Side-chain requirements of an antibody Fv directed at a cyclophilin-like domain

A surface that mixes exposed aromatic rings with charged side chains poses a chemical problem: a binder must cover the nonpolar groups without leaving the polar ones cut off from both water and hydrogen-bond partners. The cyclophilin-like domain-containing protein of Reinekea blandensis presents such a site. All structures and binding effects described here are computed, and none is measured.

Target: MRRPLPIFALAVSLLLAASAWTQETLVMTQPQHLLLQFDGQEIAIELDESATVDSLLAALPLTLTFEDYAGKEKIAHPDIQWDTADAPAGYDPSVGDLTVFAPWGNLALFYGEQSYARGLVYLGKIVRGADQVSTLDQVAQVTLVLAP

Starting Fv: VH: QVQLVQSGAEVKKPGASVKVSCKASGYTFTGSAIHWVRQAPGQGLEWMGTIIFKFDVKNYAQKFQGRVSMTRDTSTSTVYMELSSLRYEDTAVYYCARQVFARPYGDLEDSDDLGDYWGQGTLVTVSS VL: QSVLTQPASVSGSPGQSITISCTGTSSDVGFFLFLSWYQQHPGKAPKLMIYEVDNRASGVSSRFSGSKSGNTASLTISGLQAEDEADYYCFSWAENPSYVFGGGTKLTVL

Predicted starting complex, target first:
């Protein structure tokens, strides 16, 4: 107990701490974007803030093969240990949503309508390149990276 | 009605491998998640892994990682489980079982149209 | 690793109601939504009784019901009958697209 900090040194420490907090807070409040890159094309997805999204971020970069599923989604099967403990019980996806189906661990990017499904967890939404979703299953590999 | 029919009992020596089959009858495994489960004599049920038939995607229990392989044959609606480097403690009845979902994701079948959910079991005995 | 804990045994008399519990760790409770209950008589394959916590499988008596509260799922058998004497297992999706069985509960009908 009791390192005597000089009042001046304490004030400098608080200012540096405040600057660090301000910088960190500003960075943490900015949306992060996932980029899907393939054949000179790019889809940009604005990511949510969640433990499940953090599982995806920890695995990037990824190279995945996408395939069509049920005529309404493009899916891929990453080898990710998903943290879904605090996720809602399910989700009713919108067109352009990126999700994971927790029981199978697959990413799903919706381009068609799907009703509410238990175990479906929202990750983010397309903000650019939606017209390229139809080609995701036509390429051998898609690279997933975090935007700078 | 779905029936899951498994291959017959096997006797194996330690160090060998065994391959058990599970064939769907009256149903095509289009989106089914198929679990492999074993039960040693006098013991509870133990999950070994899951294969998602449509995608050929496999998830193995950590205990069996490196010794288990699950495969499919789409032309016969059959899944296989192969366990290698057999030990005496691998003596068990081995089951295949379908996962059921109340509101199927994608094109999974409705549970109301499904028949039997478990195969009859395959006894594998490991002895010298 | 997620663990599902069941009592080793429960007992009841014909006509009574009994409850079998299945308790998980806090890290996987939110996904008990895919929890199933299986009944197994000696020498037979397990039979699906309940799926997704509270849905009865086709052909299963309305005497069987499932529920969940917090980290605990429950199988309730009302109007207990001799043929209900069996082993009962809970089974759930766990973290990292893997699955786990509870240790099983032997139900004895006295």
């Amino acid at each position: 107990m009791r390192r005597p900090l000089p009042i001046f040194a304490l004030a400098v420490s608080l200012l540096l701490a405040a600057s660090a907090w301000t910088q960190e807070t500003l960075v943490m409040t900015q949306p992060q974007h996932l980029l899907l890159q393939f054949d000179g094309q790019e889809i940009a997805i604005e990511l949510d803030e969640s433990a499940t999204v953090d599982s995806l971020l920890a695995a990037l970069p990824l190279t995945l093969t996408f395939e069509d599923y049920a005529g309404k989604e493009k899916i891929a099967h990453p080898d990710i240990q998903w943290d879904t403990a605090d996720a809602p019980a399910g989700y009713d996806p919108s067109v352009g949503d990126l999700t994971v189906f927790a029981p199978w661990g697959n990413l799903a990017l919706f381009y068609g309508e799907q009703s509410y499904a238990r175990g479906l967890v929202y990750l983010g939404k397309i903000v650019r390149g939606a017209d390229q979703v139809s080609t995701l299953d036509q390429v051998a590999q898609v690279t997933l990276v975090l935007a700078p | 009605q779905v029936q899951l029919v498994q291959s017959g009992a096997e006797v194996k020596k330690p160090g060998a491998s065994v391959k058990v089959s599970c064939k769907a009858s009256g149903y095509t495994f289009t989106g089914s998640a198929i679990h492999w489960v074993r039960q040693a004599p006098g013991q509870g049920l133990e999950w070994m892994g899951t294969i998602i038939f449509k995608f050929d995607v496999k998830n193995y229990a950590q205990k069996f990682q490196g010794r288990v392989s699950m495969t499919r044959d789409t032309s016969t609606s059959t899944v296989y489980m192969e366990l290698s480097s057999l030990r005496y403690e691998d003596t068990a009845v081995y089951y295949c079982a379908r996962q059921v979902f109340a509101r199927p994701y994608g094109d999974l079948e409705d549970s109301d149209d499904l028949g039997d959910y478990w195969g009859q079991g395959t006894l594998v005995t490991v002895s010298s | 690793q997620s663990v599902l804990t069941q009592p080793a045994s429960v007992s009841g008399s014909p006509g009574q109601s009994i409850t079998i519990s299945c308790t998980g760790t806090s890290s996987d409770v939110g996904f008990f939504l895919f929890l199933s209950w299986y009944q197994q008589h000696p020498g037979k394959a397990p039979k699906l009784m309940i799926y997704e916590v509270d849905n009865r499988a086709s052909g299963v008596s309305s005497r069987f019901s499932g529920s969940k509260s917090g980290n605990t799922a429950s199988l309730t058998i009302s109007g207990l009958q001799a043929e209900d004497e069996a082993d009962y297992y809970c089974f759930s999706w766990a973290e990292n697209p893997s699955y786990v069985f509870g240790g099983g509960t032997k139900l004895t009908v006295l």

Binder residues are marked HC (heavy chain) or LC (light chain), and unmarked residues are the target's. Numbering is sequential along each chain. Each mutant is built from and compared with the working design, the best so far.

The first mutant combines LC L33I and LC P97L. LC Leu33 rests against Ala89 and Arg118, while LC Pro97 grazes Ala102 and Pro103. The change is predicted to be neutral for binding and is not kept. Isoleucine retains the same partners and the new leucine makes only marginal contact, which may explain the indifference.

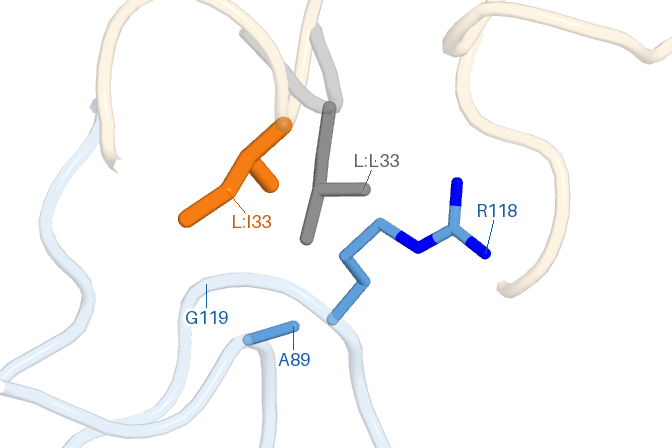
LC L33I beside Ala89, Arg118 and Gly119, with the old side chain gray, the new one orange and target residues blue. Throughout, dashed lines are the polar contacts of just the one model drawn; the discussion ignores those that don't recur across predictions.

HC A33T and HC P104L replace an alanine that skims Trp104 and a CDR-H3 proline with no stable contact. With both in place, predicted binding rises sharply, and this becomes the working design. The pose shifts: HC Thr33 hydrogen-bonds to Trp104, HC Leu104 lies against Tyr69 and Trp104, and HC Lys54 gains a salt bridge to Glu67. Fuller engagement of these rings probably helps, although neither mutation can be credited alone.

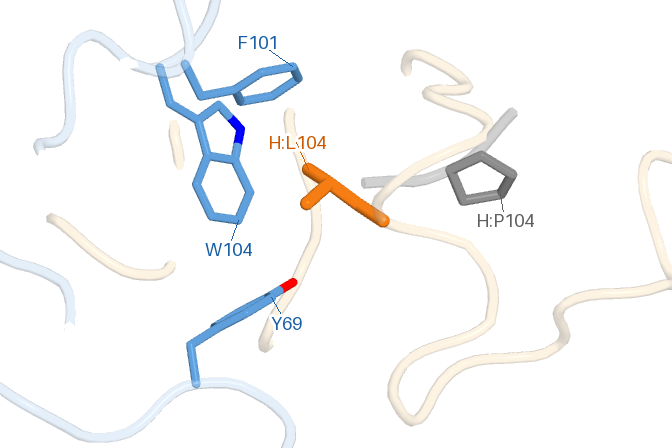
HC P104L with target Tyr69, Phe101 and Trp104.

HC K54Y, HC F101W and LC F34E come together. The lysine pairs with Glu67, HC Phe101 meets target Phe101 and Pro103, and LC Phe34 covers Pro103, Arg118 and Gly119. Computed binding strength seems far lower than for the working design. No reliable pose emerges, so contacts cannot explain the loss.

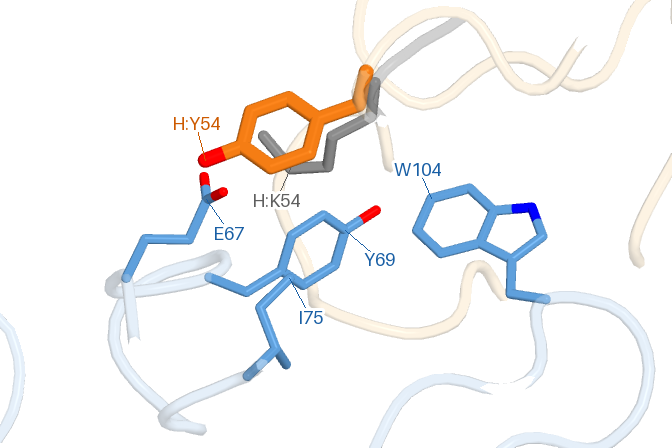
HC K54Y, laid onto the earlier design's pose, near Glu67, Tyr69, Ile75 and Trp104.

HC R103Y replaces a CDR-H3 arginine that forms a salt bridge with Glu73 and touches target Phe101, Ala117 and Leu120. The binder bearing it is predicted to engage the target more tightly and becomes the working design. Tyrosine hydrogen-bonds to Glu73, keeps the other partners and also reaches Phe110 and Gln114. Its ring likely suits this largely nonpolar pocket while its hydroxyl satisfies the carboxylate.

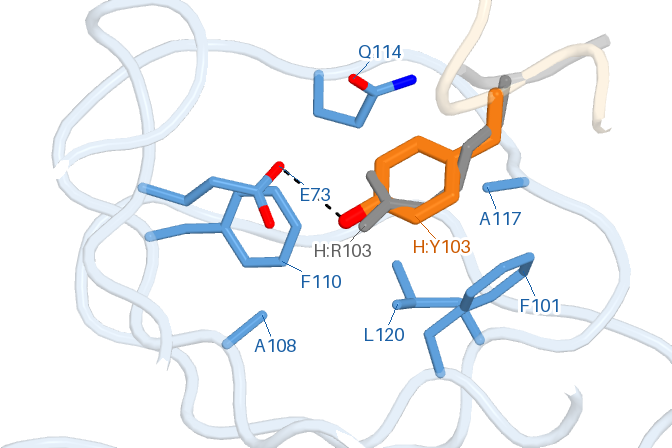
HC R103Y among target Glu73, Phe101, Phe110, Gln114, Ala117 and Leu120.

HC F55Q and LC L33F alter a CDR-H2 phenylalanine lying across Ile75, His77, Trp104 and Asn106, and a leucine touching Ala89. The pair appears to impair modelled binding. Glutamine hydrogen-bonds to Glu67 but gives up Ile75 and Asn106, neighbouring HC Lys54 loses its nonpolar contacts, and LC Phe33 adds Arg118. The lost packing may outweigh these gains.

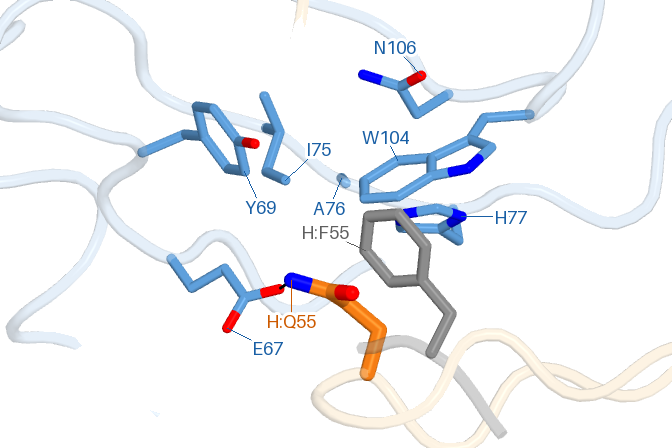
HC F55Q with Glu67, Ile75, His77, Trp104 and Asn106.

HC D107P changes a CDR-H3 aspartate that now has no persistent target contact. Carrying it, the Fv is expected to bind no differently, and the working design stands. Proline likewise finds no partner, consistent with a position outside the interface.

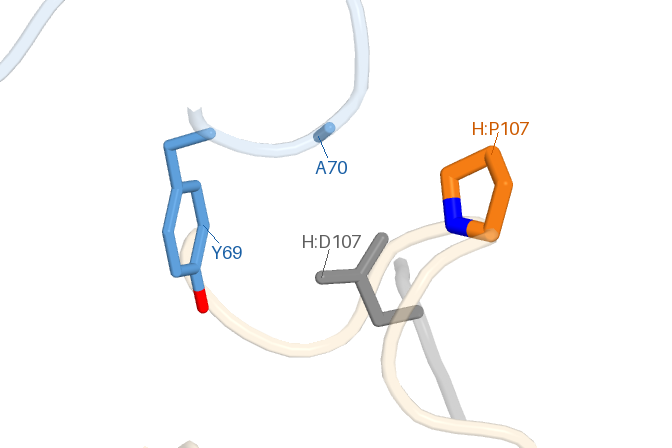
HC D107P with Tyr69 and Ala70.

LC V29I enlarges a CDR-L1 valine that brushes Ala85. The change is computed to be neutral for binding and is not adopted. Isoleucine makes no lasting contact, suggesting that this peripheral touch contributes little.

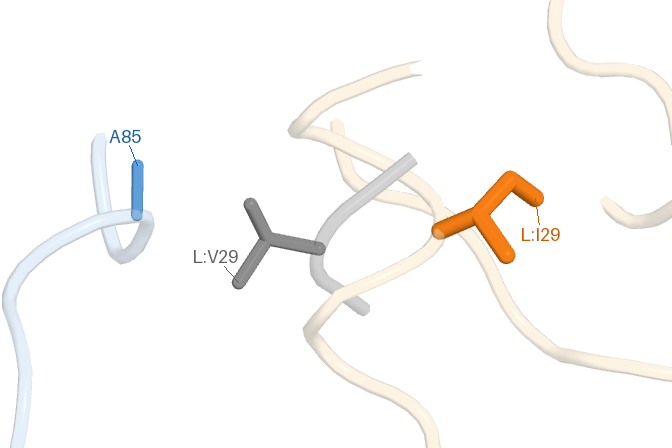
LC V29I with Ala85.

HC Y103M and LC F34P replace the tyrosine bonded to Glu73 and the CDR-L1 ring covering target Phe101, Pro103, Arg118 and Gly119. With these in place, predicted binding falls steeply. In a shifted pose, methionine retains only target Phe101 and proline has no stable partner. The loss of either aromatic ring could be responsible.

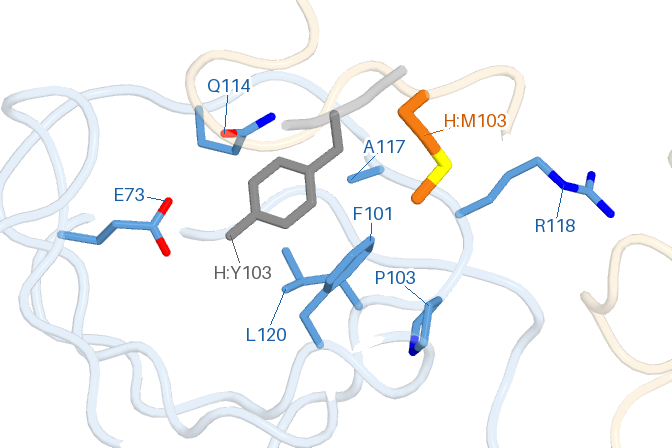
HC Y103M with target Glu73, Phe101, Gln114, Ala117 and Leu120.

HC Y103H alone changes the same tyrosine, which spans the pocket from Glu73 to Phe110 and Leu120. Modelled binding strength is much lower than for the working design. Histidine only grazes Tyr116 and Ala117, the pose moves, and HC Lys54 loses Glu67. The smaller, more polar ring probably cannot both fill the pocket and reach Glu73.

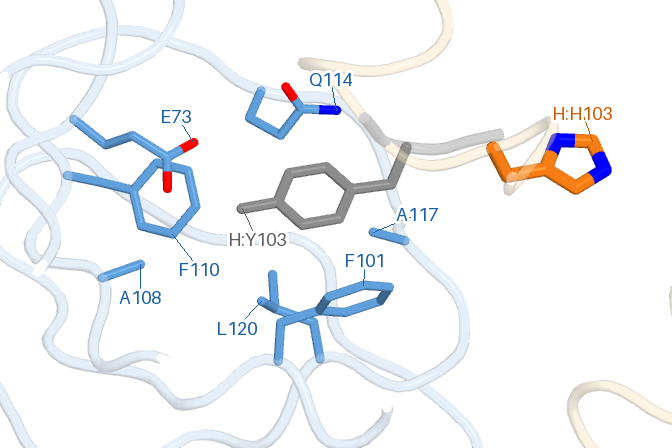
HC Y103H with target Glu73, Phe101, Phe110, Ala117 and Leu120.

The next mutant carries HC T33F, HC K54N and LC D54E. The threonine hydrogen-bonds to Trp104, the lysine pairs with Glu67 while lying along Tyr69, Ile75 and Trp104, and the aspartate pairs with Arg118. This binder is predicted to engage the target far less tightly. Phenylalanine touches Trp104 without a hydrogen bond, asparagine offers only a hydrogen bond to Glu67, and glutamate preserves the Arg118 salt bridge. A poorer fit around Trp104 is the likely cause.

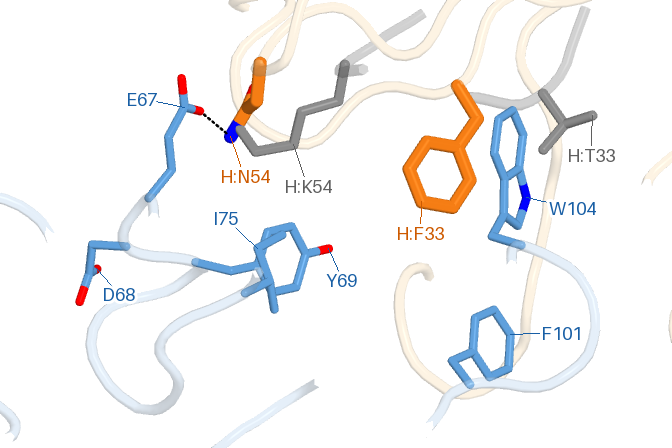
HC K54N and HC T33F with Glu67, Tyr69, Ile75 and Trp104.

HC F55Y, HC Y103D and LC N96Q alter the ring over Ile75 and His77, the pocket tyrosine, and a CDR-L3 asparagine skimming Gln81 and Trp82. Together they appear to impair computed binding severely. The pose changes, with HC Tyr55 bonding to Glu67, HC Asp103 leaving the pocket for Tyr69 and Trp104, and LC Gln96 meeting Asp83 and Ala85. Repulsion between aspartate and Glu73 plausibly contributes.

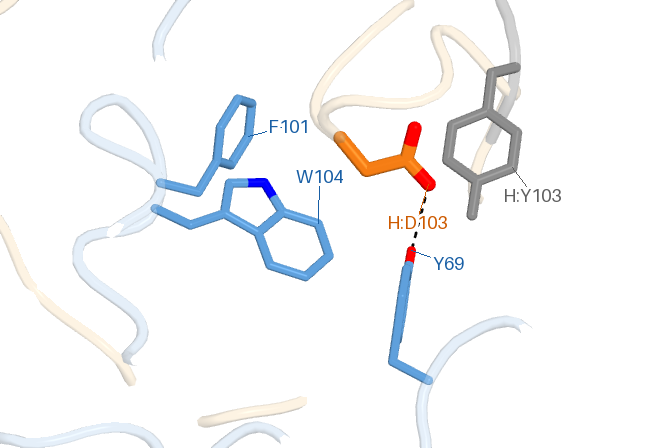
HC Y103D, with the old binder laid onto the new pose, near target Tyr69, Phe101 and Trp104.

HC I52L, HC F101S and HC D107S replace an isoleucine against Trp104, a ring against target Phe101, Pro103 and Trp104, and an unengaged aspartate. Carrying them, the Fv is expected to be a much weaker binder. Leucine still meets Trp104, but neither serine holds a contact and the pose shifts. Removal of the central ring is a likely cause, though it is not isolated.

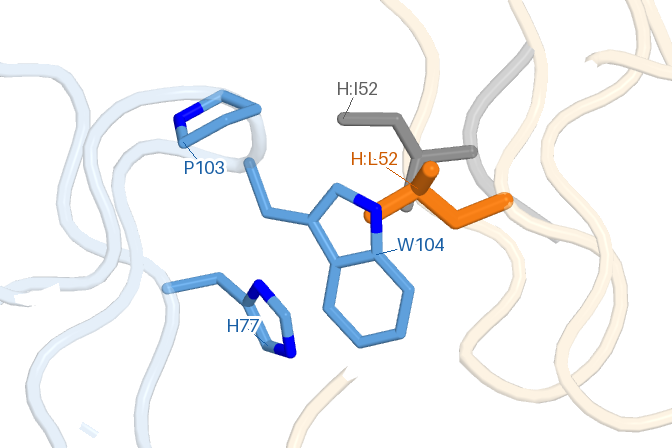
HC I52L with His77, Pro103 and Trp104.

HC K54I, HC D107P and LC N96Q change the lysine bridging to Glu67, the unengaged aspartate, and the asparagine near Gln81 and Trp82. The combination is predicted to help binding and becomes the working design. HC Ile54 keeps Tyr69 and Trp104 without the salt bridge, HC Pro107 remains free, and LC Gln96 settles against Gln81. Since HC D107P alone is neutral, the gain may come from the nonpolar isoleucine, the longer glutamine, or both.

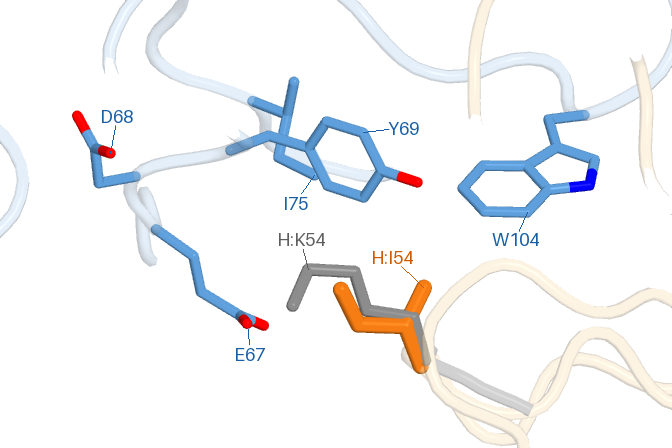
HC K54I with Glu67, Tyr69, Ile75 and Trp104.

HC Y103K, LC E52Q and LC P97L replace the pocket tyrosine, a glutamate joined to Arg118 by a backbone hydrogen bond, and a proline without a steady partner. With these in place, modelled binding falls. Lysine makes no stable contact and HC Leu104 loses its backbone bond to Tyr69, while LC Gln52 touches Arg118 and LC Leu97 reaches Trp104. A positive charge seems an insufficient substitute for tyrosine near Glu73.

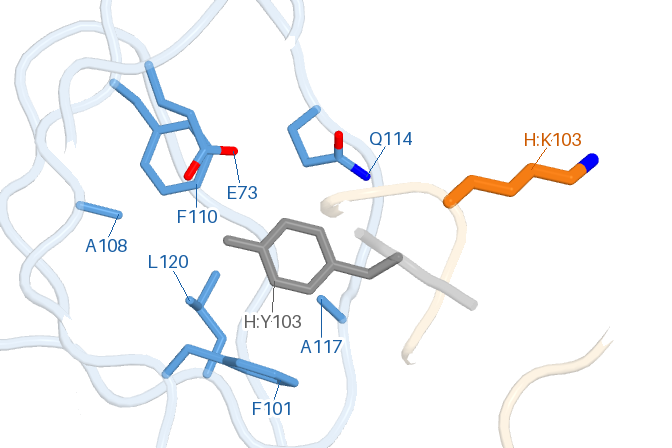
HC Y103K with target Glu73, Phe101, Gln114, Ala117 and Leu120.

HC T33H replaces the CDR-H1 threonine bonded to Trp104. Predicted binding strength is lower than for the working design. Histidine keeps that bond and leans on the indole, but HC Ile54 loses Tyr69 and HC Phe101 loses Trp104. The bulkier side chain probably crowds its neighbours.

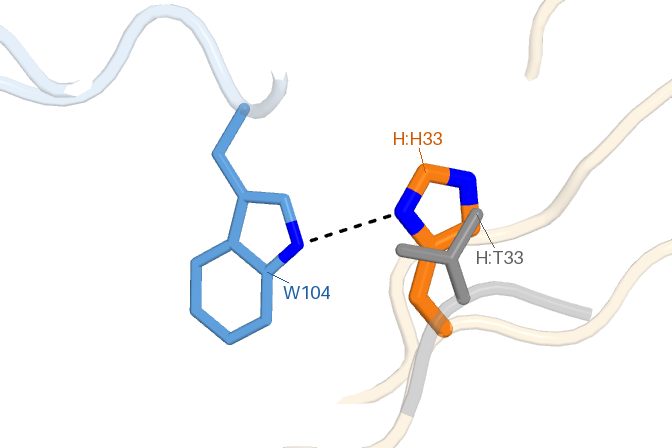
HC T33H beside Trp104.

HC F101W and LC Q96L alter the ring against target Phe101, Pro103 and Trp104, and the glutamine against Gln81. The resulting binder is computed to engage the target far less tightly. Tryptophan loses Trp104, leucine loses Gln81, and LC Leu33 releases Arg118. An oversized ring may disturb the fit, but the two effects cannot be separated.

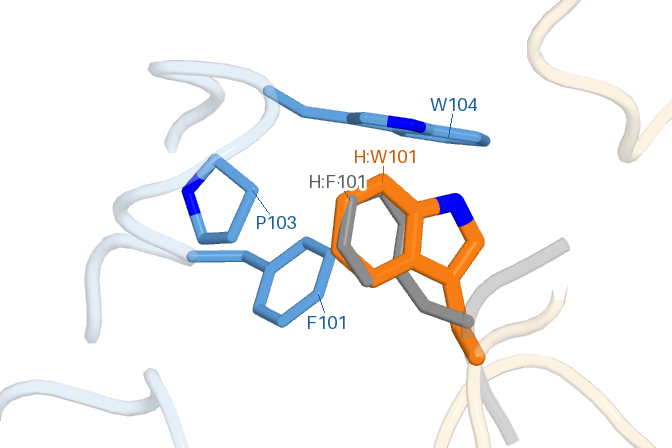
HC F101W with target Phe101, Pro103 and Trp104.

HC T30R changes a CDR-H1 threonine that lightly touches Trp104. Carrying it, the Fv is expected to bind about as well as the working design, which is retained. Arginine forms a salt bridge with Glu67 and bonds to the Asp68 backbone, gains perhaps offset by the cost of desolvating and ordering a flexible, charged side chain.

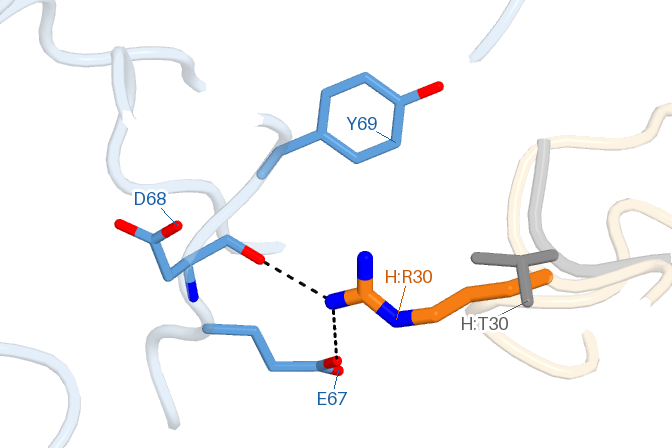
HC T30R with Glu67, Asp68 and Tyr69.

The best design overall carries HC A33T, HC K54I, HC R103Y, HC P104L, HC D107P and LC N96Q. It is predicted to bind far better than the starting Fv, with a confidently modelled interface.

Final Fv: VH: QVQLVQSGAEVKKPGASVKVSCKASGYTFTGSTIHWVRQAPGQGLEWMGTIIFIFDVKNYAQKFQGRVSMTRDTSTSTVYMELSSLRYEDTAVYYCARQVFAYLYGPLEDSDDLGDYWGQGTLVTVSS VL: QSVLTQPASVSGSPGQSITISCTGTSSDVGFFLFLSWYQQHPGKAPKLMIYEVDNRASGVSSRFSGSKSGNTASLTISGLQAEDEADYYCFSWAEQPSYVFGGGTKLTVL

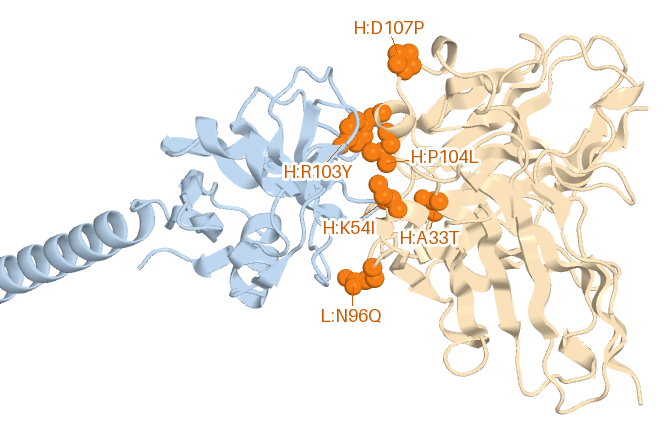
The final complex, with the target pale blue, the binder pale orange and side chains that differ from the start as orange spheres.

The predictions favor close nonpolar coverage of target Tyr69, Phe101, Pro103 and Trp104, supported by well-placed hydrogen bonds. CDR-H3 supplies the core: tyrosine at HC 103 to fill the pocket and reach Glu73, phenylalanine at HC 101, and leucine at HC 104. Around Trp104, they favor a small hydrogen-bonding threonine at HC 33, aliphatic side chains at HC 52 and HC 54, and phenylalanine at HC 55. LC Phe34 and LC Trp93 cover Pro103, and LC Gln96 meets Gln81. Only the preferences at HC 103 and HC 33 are supported by single mutations.

The predictions disfavor replacing HC Tyr103, adding bulk at HC 33, and combinations that resize HC Phe101 or remove the ring of HC Phe55 or LC Phe34. A salt bridge to Glu67 appears dispensable, and the single mutations at HC 30, HC 107 and LC 29 bring no predicted gain.